# Designing an antibody Fv against a bacterial PadR family regulator

The binder covered a largely helical face of a bacterial PadR family transcriptional regulator, where acidic and basic side chains flanked a small hydrophobic patch, with strands and loops at the edges.

Target sequence: MATIDLIVLGMLKRESLSAYDIQKLVEYRNISKWVKISTPSIYKKVIQLEEKGLITSRTEKDRKMPEKAVYTLTDEGKEEFEKL

Starting Fv: VH: EVQLVESGAEVKKPGASVKVSCKASGYTSTYDVMHWVRQAPGQRLEWMGWINLETGNPKYSQKFQDRVTITRDTSASTAYMELSSLRSEDTAIYYCARRATDDDGESDSDHIFAFAYWGQGTLVTVSS VL: QSALTQPASVSGSPGQSITISCTGTSSDEDDDNDASWFQQHPGKAPKLMLYDDSKRPSGVSSRFSGSKSGNTASLTISGLQAEDEADYYCSSDFYPGDEVFGGGTKLTVL

This is the structural model for those sequences.
Amino acid sequence: MATIDLIVLGMLKRESLSAYDIQKLVEYRNISKWVKISTPSIYKKVIQLEEKGLITSRTEKDRKMPEKAVYTLTDEGKEEFEKL
Amino acid sequence: EVQLVESGAEVKKPGASVKVSCKASGYTSTYDVMHWVRQAPGQRLEWMGWINLETGNPKYSQKFQDRVTITRDTSASTAYMELSSLRSEDTAIYYCARRATDDDGESDSDHIFAFAYWGQGTLVTVSS
Amino acid sequence: QSALTQPASVSGSPGQSITISCTGTSSDEDDDNDASWFQQHPGKAPKLMLYDDSKRPSGVSSRFSGSKSGNTASLTISGLQAEDEADYYCSSDFYPGDEVFGGGTKLTVL
Repeated sequence: MATIDLIVLGMLKRESLSAYDIQKLVEYRNISKWVKISTPSIYKKVIQLEEKGLITSRTEKDRKMPEKAVYTLTDEGKEEFEKL
Repeated sequence: EVQLVESGAEVKKPGASVKVSCKASGYTSTYDVMHWVRQAPGQRLEWMGWINLETGNPKYSQKFQDRVTITRDTSASTAYMELSSLRSEDTAIYYCARRATDDDGESDSDHIFAFAYWGQGTLVTVSS
Repeated sequence: QSALTQPASVSGSPGQSITISCTGTSSDEDDDNDASWFQQHPGKAPKLMLYDDSKRPSGVSSRFSGSKSGNTASLTISGLQAEDEADYYCSSDFYPGDEVFGGGTKLTVL
């Protein structure tokens, strides 16, 4: 499991977040200095983690805004995070 | 060396169902997800859904979710896509596809995460 | 569902360069996903030509290049050859994580 995977799972352990929220947290914490990560990499990462079953998404719809996915850690994701 | 081999062409009547298989070979990653994409004649590619072959968990596009069922047989490294209540507009080539990913490494860098592997396509014709 | 807009057709002569655009919709949320590009000859499965906006898989000619500006991705084919005549699709992942393909562009080599 890559270092960025652990960072994303750790953020989701605290609360459900969109990919945009995760990106903003990575930027706010200046995590990109320590880990090779770009904005598109966060979006690919959440897709990858959901396909692996470590996170799941729900769609939030607003009539004025595009659909967005909000990600939540699964039980499998919690177990994977705690192995480390 | 990754190969995806689909089942043969099918001719169906409206109201029937079709089940297309896709067998993977040369692929040993624990990140084992099969996608289904269709293309009607002269039309764009349409994503239908995926299945995680290890867990059996599927995800479906909103367009197809009421009529598509994606399943797997882990002993044969095979995924199945079943589309029910067929209509003439379901006449299309049905592809399985996989992303090229490097989930065997411990690298934090980005790797190829795009549909690099495609089956040969299965033509399904729906006609009266 | 998100939309990716491509021109329906584009043409060029052998040796010229052509560019195919792929435009998504923007929102207040960051929907700036990387683009992939696929080439499809008649009767064949799609072939991945570019990923991450501009990266080429092994075995794809350097005549194929890509870029992205704002919400528009571009595929450029230089030194156009007859075998480049095909349909070209862009794709991107959008929320809620569905893979989305553009409508396709038919390239004719005259």

Structures were modelled, and each mutation's effect was inferred from a computed assessment of the interface, with nothing measured. Numbering runs sequentially along each chain, not by an antibody scheme. Binder residues are labelled heavy-chain or light-chain; all others are the target's. Each candidate was made from the baseline, the best design so far.

## 1. Heavy-chain Y31F; light-chain D34S, D52N, Y95F

Heavy-chain Tyr31 in CDR-H1 hydrogen-bonded to Glu51 and lay against Lys52. Light-chain Asp34 and Asp52 formed salt bridges with Lys44, and light-chain Tyr95 touched Ala69. The combination was likely a wash, and the baseline stayed.

Heavy-chain Phe31 kept only Lys52. Both salt bridges and the Ala69 contact went, although light-chain Asn52 hydrogen-bonded to Lys44. Retaining the ring and a polar partner for the lysine may have sufficed.

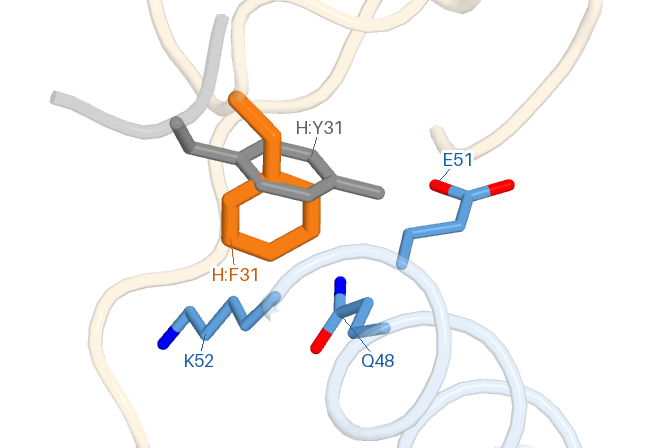
Heavy-chain Y31F near Gln48, Glu51 and Lys52, with the old side chain gray, the new one orange and target residues blue. The close-ups each come from a single predicted structure, whose polar contacts are dashed; only those that persist from model to model count as bonds in the text.

## 2. Heavy-chain F113M; light-chain Y95E

Heavy-chain Phe113 in CDR-H3 packed against Lys44, Ile47 and Gln48, while light-chain Tyr95 met Ala69. With these mutations, predicted binding came out weaker than the baseline's.

The pose shifted, the methionine lost Ile47, and the glutamate only grazed Glu67. A flexible side chain may have filled the hydrophobic patch less well than a ring.

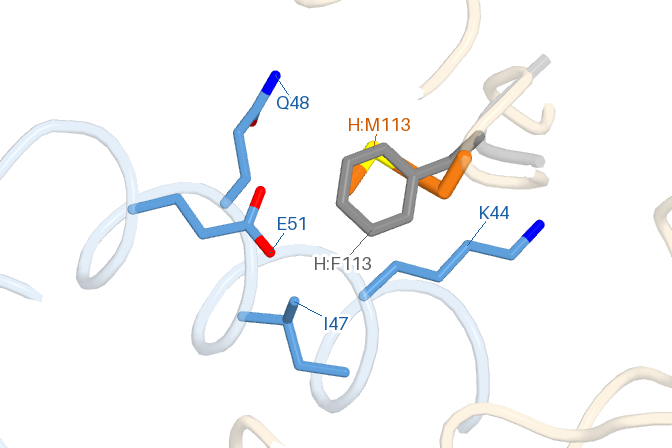
Heavy-chain F113M beside Lys44, Ile47 and Gln48.

## 3. Heavy-chain Y31D, W50G; light-chain S27T

Heavy-chain Tyr31 and Trp50 both lay against Glu51, the tryptophan also covering Glu50; light-chain Ser27 brushed Pro66. The variant was expected to bind far less tightly than the baseline.

No reliable pose emerged. Removing two rings and placing a negative charge near Glu51 plausibly undid the packing there.

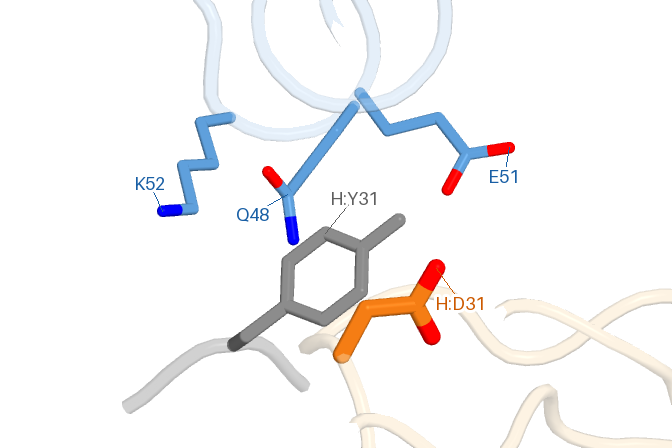
Heavy-chain Y31D with Gln48, Glu51 and Lys52.

## 4. Heavy-chain Y31D, D103L; light-chain D32S, Y95W

Heavy-chain Tyr31 engaged Glu51 and Lys52, while heavy-chain Asp103 had no steady partner. Light-chain Asp32 skimmed Tyr43, and light-chain Tyr95 touched Ala69. This binder was predicted to stick far worse than the baseline.

Its placement was uncertain. Heavy-chain Y31D recurred here, suggesting repulsion from Glu51, though it was never tested alone.

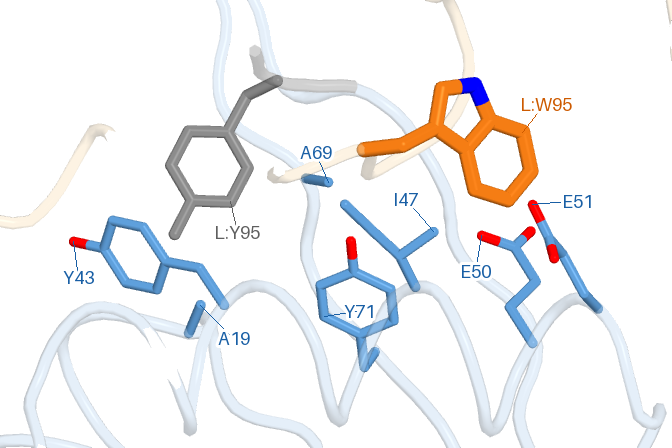
Light-chain Y95W among Tyr43, Ile47, Ala69 and Tyr71.

## 5. Heavy-chain D110G; light-chain S27N, D93G

Heavy-chain Asp110 made no lasting contact, and light-chain Ser27 and Asp93 only grazed Pro66 and Ile47, respectively. The set was likely a setback.

The model settled on no dependable pose. Such faint contacts did not explain the result, though two new glycines may have loosened the CDR3 loops.

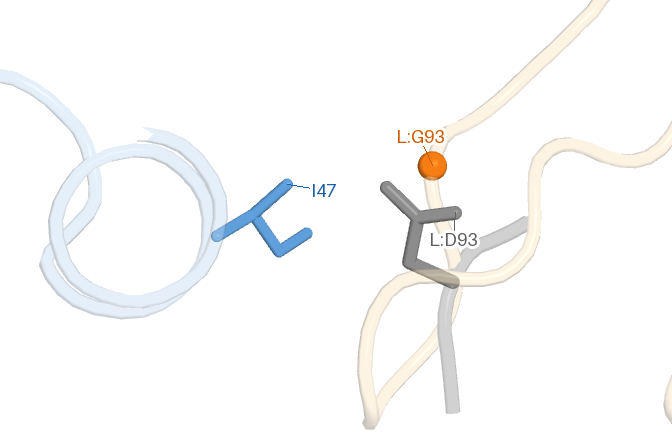
Light-chain D93G next to Ile47.

## 6. Heavy-chain N57R; light-chain N33L, P96R

Heavy-chain Asn57 in CDR-H2 had no steady partner. Light-chain Asn33 rested on Tyr43, and light-chain Pro96 in CDR-L3 brushed Glu67 and Ala69. Computed binding came out stronger than the baseline's, and all three mutations were carried forward.

Light-chain Arg96 formed a salt bridge with Glu67, a plausible source of the gain. Heavy-chain Arg57 merely grazed Gly53 and Thr74, and light-chain Leu33 let go of Tyr43.

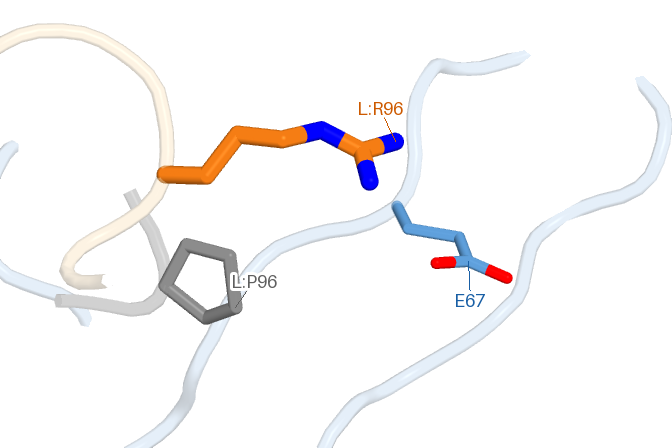
Light-chain P96R beside Glu67.

## 7. Heavy-chain F113N; light-chain D34Y, G97S

Heavy-chain Phe113 covered Lys44, Ile47 and Gln48. Light-chain Asp34 touched Pro40 and paired with Lys44, and light-chain Gly97 skimmed Ile47. The variant was expected to bind less tightly than the baseline.

The asparagine kept only Lys44, and the tyrosine packed on Pro40 and Lys44 without a salt bridge. Light-chain Asp93 also lost Ile47, so poorer coverage of that hydrophobic residue probably contributed.

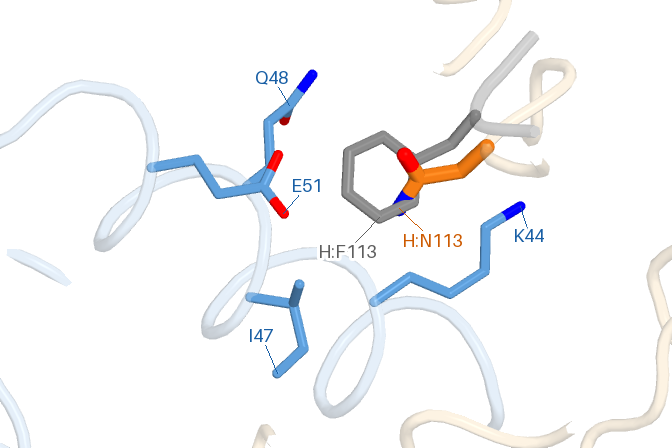
Heavy-chain F113N with Lys44, Ile47 and Gln48.

## 8. Heavy-chain F113E; light-chain D52Q

Heavy-chain Phe113 occupied the Ile47 patch, and light-chain Asp52 in CDR-L2 paired with Lys44. The binder bearing these mutations was modelled as sticking worse than the baseline.

Neither replacement held a steady contact, and a new salt bridge from heavy-chain Arg57 to Glu76 did not compensate. A carboxylate was probably ill suited to a greasy spot near Glu51.

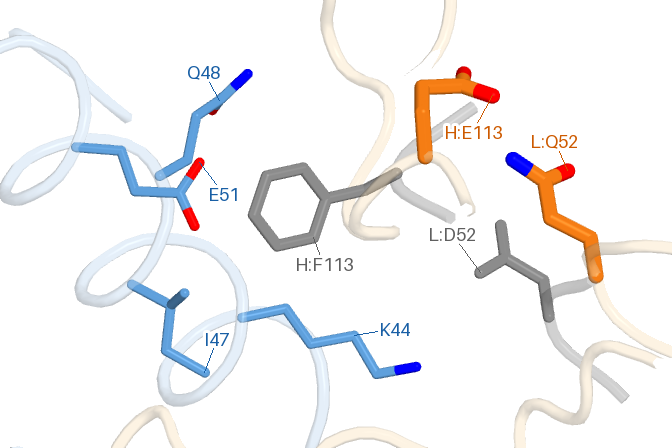
Heavy-chain F113E and light-chain D52Q around Lys44, Ile47, Gln48 and Glu51.

## 9. Heavy-chain Y31K, W50N

Heavy-chain Tyr31 and Trp50 flanked Glu51, also touching Lys52 and Glu50, respectively. Replacing them was likely a major setback.

No trustworthy pose was found. Although lysine could in principle pair with Glu51, the site seemed to need aromatic packing more than another charge.

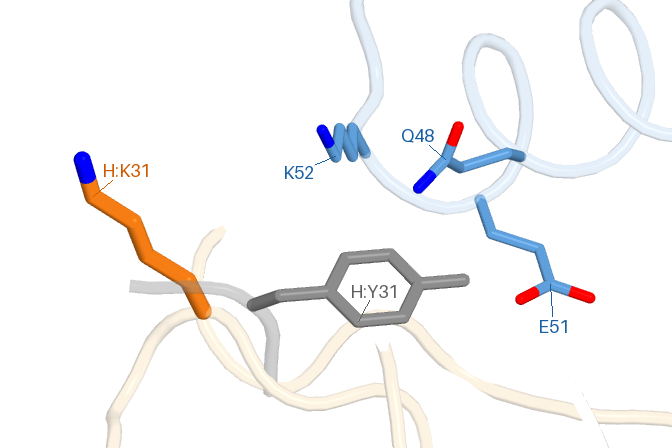
Heavy-chain Y31K near Gln48, Glu51 and Lys52.

## 10. Heavy-chain W50Y, N52Y, K59T

In CDR-H2, heavy-chain Trp50 covered Glu50 and Glu51, heavy-chain Asn52 hydrogen-bonded to the Glu51 backbone, and heavy-chain Lys59 formed a salt bridge with Glu50. Predicted binding came out far weaker than the baseline's.

The pose moved. The tyrosines packed on Glu51 and Lys52, but the backbone hydrogen bond and both contacts with Glu50 vanished. Aromatic bulk apparently could not replace this precise polar fit.

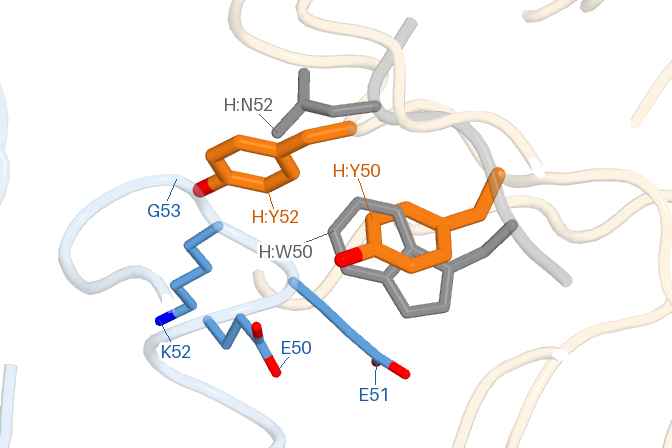
Heavy-chain W50Y and N52Y beside Glu50, Glu51 and Lys52.

## 11. Heavy-chain D108Q; light-chain D34F, G97I

Heavy-chain Asp108 hydrogen-bonded to the Thr3 backbone. Light-chain Asp34 met Pro40 and Lys44, and light-chain Gly97 grazed Ile47. The variant was expected to bind less tightly than the baseline.

The glutamine left Thr3, the phenylalanine rested on Ser41, and the isoleucine touched Thr59 and Glu67. Salt bridges to Lys44 and Glu67 were lost, and the new packing presumably did not repay them.

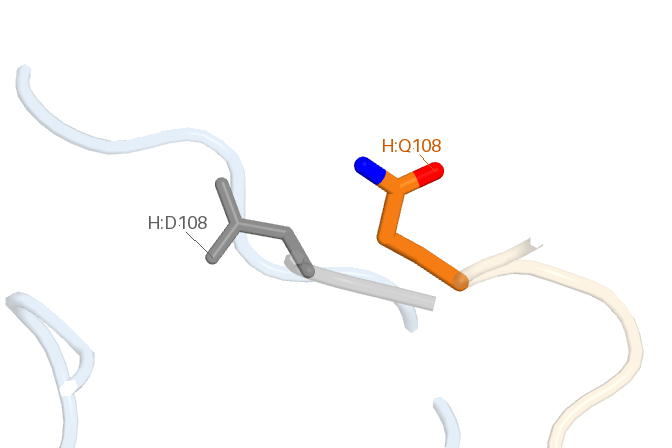
Close-up of heavy-chain D108Q.

## 12. Heavy-chain N52S, K59Q; light-chain D34G, F94L

Heavy-chain Asn52 held the Glu51 backbone, and heavy-chain Lys59 paired with Glu50. Light-chain Asp34 paired with Lys44, while light-chain Phe94 brushed Tyr43. This binder was predicted to stick far worse than the baseline.

It could not be placed with confidence. As in candidate 10, both polar CDR-H2 contacts had been altered, suggesting that at least one mattered.

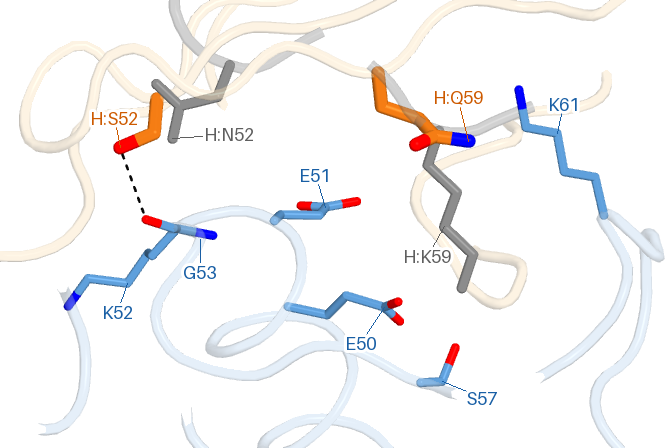
Heavy-chain N52S and K59Q near Glu50, Glu51 and Ser57.

## 13. Heavy-chain S109D; light-chain D31P, D93P, Y95E

Heavy-chain Ser109 and light-chain Asp31 had no steady partners. Light-chain Asp93 lay against Ile47, and light-chain Tyr95 skimmed Tyr43. The set was likely an improvement and became the baseline.

Light-chain Pro31 packed on Tyr43, light-chain Pro93 on Lys44 and Ile47, and light-chain Glu95 on Lys68. Heavy-chain Asp109 grazed Lys36, and heavy-chain Asp103 gained a hydrogen bond to Gln48, although the Glu67 salt bridge disappeared. The prolines may have stiffened their loops while offering nonpolar surface. Light-chain Y95E had also appeared in candidate 2, so its own effect remained unclear.

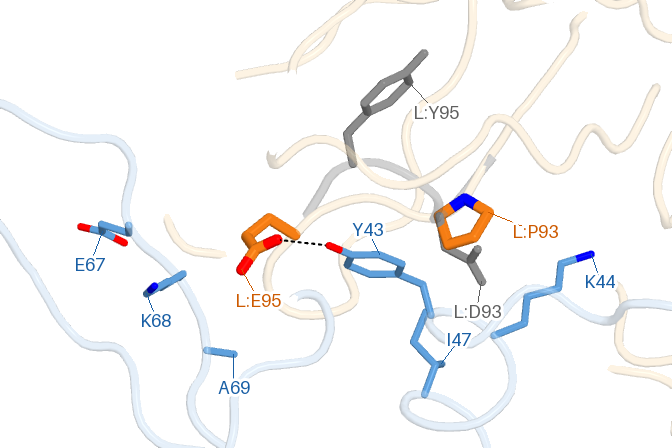
Light-chain Y95E and D93P with Tyr43, Lys44, Ile47 and Lys68.

## 14. Light-chain E29V, F94S

Light-chain Glu29 in CDR-L1 packed on Tyr20 and made a backbone hydrogen bond with Tyr43, which light-chain Phe94 only brushed. Computed binding came out stronger than the baseline's, and both mutations were kept.

Neither new residue made a firm contact, so the benefit was probably indirect. Light-chain Asp30 gained a hydrogen bond to Ser41 and joined light-chain Glu95 against Tyr43. Light-chain Asp34 lost its Lys44 salt bridge, which was evidently dispensable here.

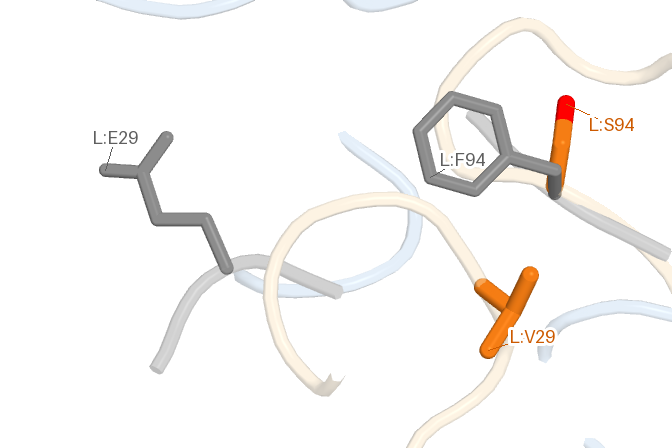
Close-up of light-chain E29V and F94S.

## 15. Heavy-chain F113M; light-chain D34G

Heavy-chain Phe113 still covered Lys44, Ile47 and Gln48, and light-chain Asp34 now hydrogen-bonded to Ser41 and, through backbone, to Lys44. The variant was expected to bind less tightly than the baseline.

The pose shifted, leaving the methionine without steady contact and the glycine just grazing Lys44. Losing two neighbouring supports probably let the binder slide.

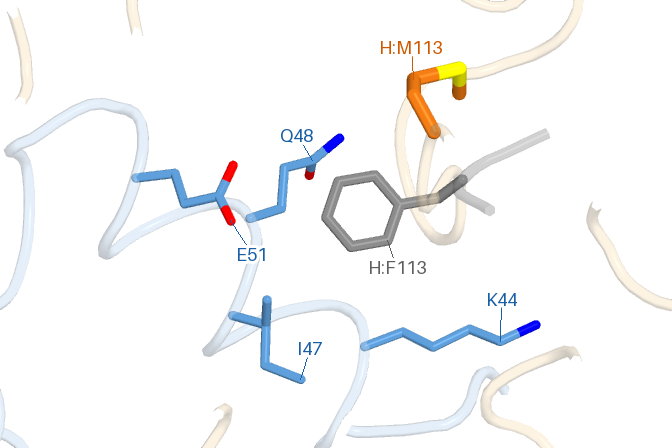
Heavy-chain F113M near Lys44, Ile47 and Gln48.

## 16. Heavy-chain D32V, H111D, F113M

Heavy-chain Asp32 and His111 had no lasting contacts, while heavy-chain Phe113 sat on the Ile47 patch. This binder was modelled as sticking worse than the baseline.

The valine found no partner, and the aspartate skimmed Gln48 and Lys52. Methionine kept Lys44 and Gln48 but again missed Ile47, supporting a preference for the ring.

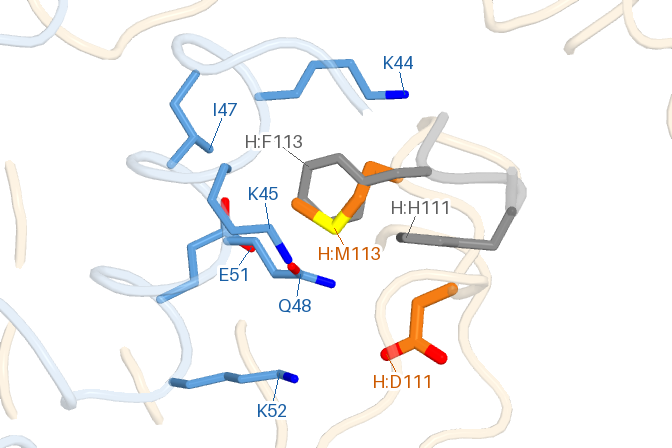
Heavy-chain F113M and H111D with Lys44, Ile47, Gln48 and Lys52.

## 17. Heavy-chain G105F, S107F; light-chain D34S, R96N

Heavy-chain Gly105 made backbone hydrogen bonds with Met1 and Ala2, and heavy-chain Ser107 grazed Ala2. Light-chain Asp34 held Ser41 and Lys44, and light-chain Arg96 rested on Glu67. The combination was likely a setback.

Neither phenylalanine found a partner in the shifted pose. The asparagine hydrogen-bonded to the Ala69 backbone, but the serine only brushed Lys44, and light-chain Asp30 lost Ser41 and Tyr43. Bulky rings may have kept CDR-H3 from approaching the target's N-terminus.

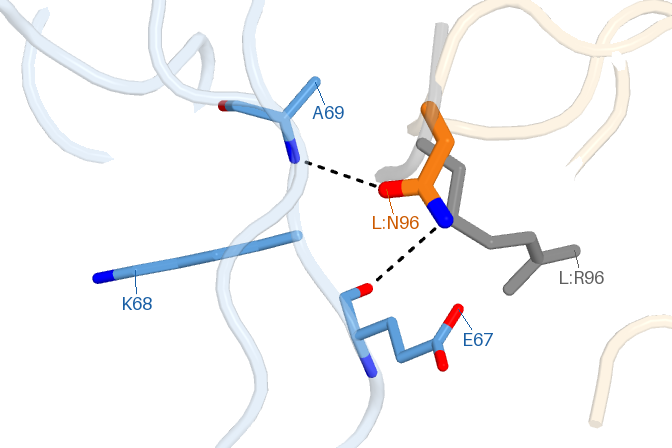
Light-chain R96N beside Glu67, Lys68 and Ala69.

## The best design and what the target favored

Candidate 14 was the best overall, with a confidently modelled interface and predicted binding far better than the start's. It carried heavy-chain N57R and S109D, and light-chain E29V, D31P, N33L, D93P, F94S, Y95E and P96R.

Final Fv: VH: EVQLVESGAEVKKPGASVKVSCKASGYTSTYDVMHWVRQAPGQRLEWMGWINLETGRPKYSQKFQDRVTITRDTSASTAYMELSSLRSEDTAIYYCARRATDDDGESDDDHIFAFAYWGQGTLVTVSS VL: QSALTQPASVSGSPGQSITISCTGTSSDVDPDLDASWFQQHPGKAPKLMLYDDSKRPSGVSSRFSGSKSGNTASLTISGLQAEDEADYYCSSPSERGDEVFGGGTKLTVL

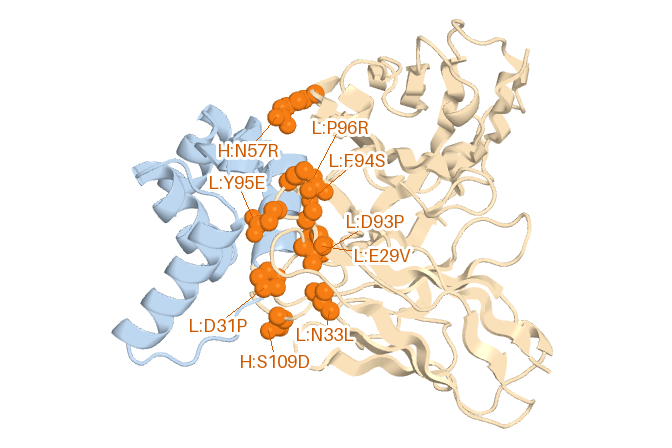
The final complex, with the target pale blue, the binder pale orange and side chains that differ from the start as orange spheres.

Mutations always came in groups, so preferences at single positions were inferences. The predictions favored keeping the cluster around Glu50 and Glu51: rings at heavy-chain 31 (tyrosine or phenylalanine) and 50 (tryptophan), a backbone hydrogen bond from heavy-chain Asn52, and positive charges from heavy-chain Lys59 and Arg99. The Ile47 patch suited heavy-chain Phe113 and light-chain Pro93, while Tyr43 took packing from light-chain Asp30, Pro31 and Glu95.

Around that core, the predictions favored polar partners for Ser41 and Lys44 at light-chain 34 and 52, arginine at light-chain 96 near Glu67, and heavy-chain Gly105 and Asp108 against the N-terminus. They argued against a charge at heavy-chain 31, replacing heavy-chain Phe113, remodelling the CDR-H2 contacts, and adding bulky rings at the tip of CDR-H3.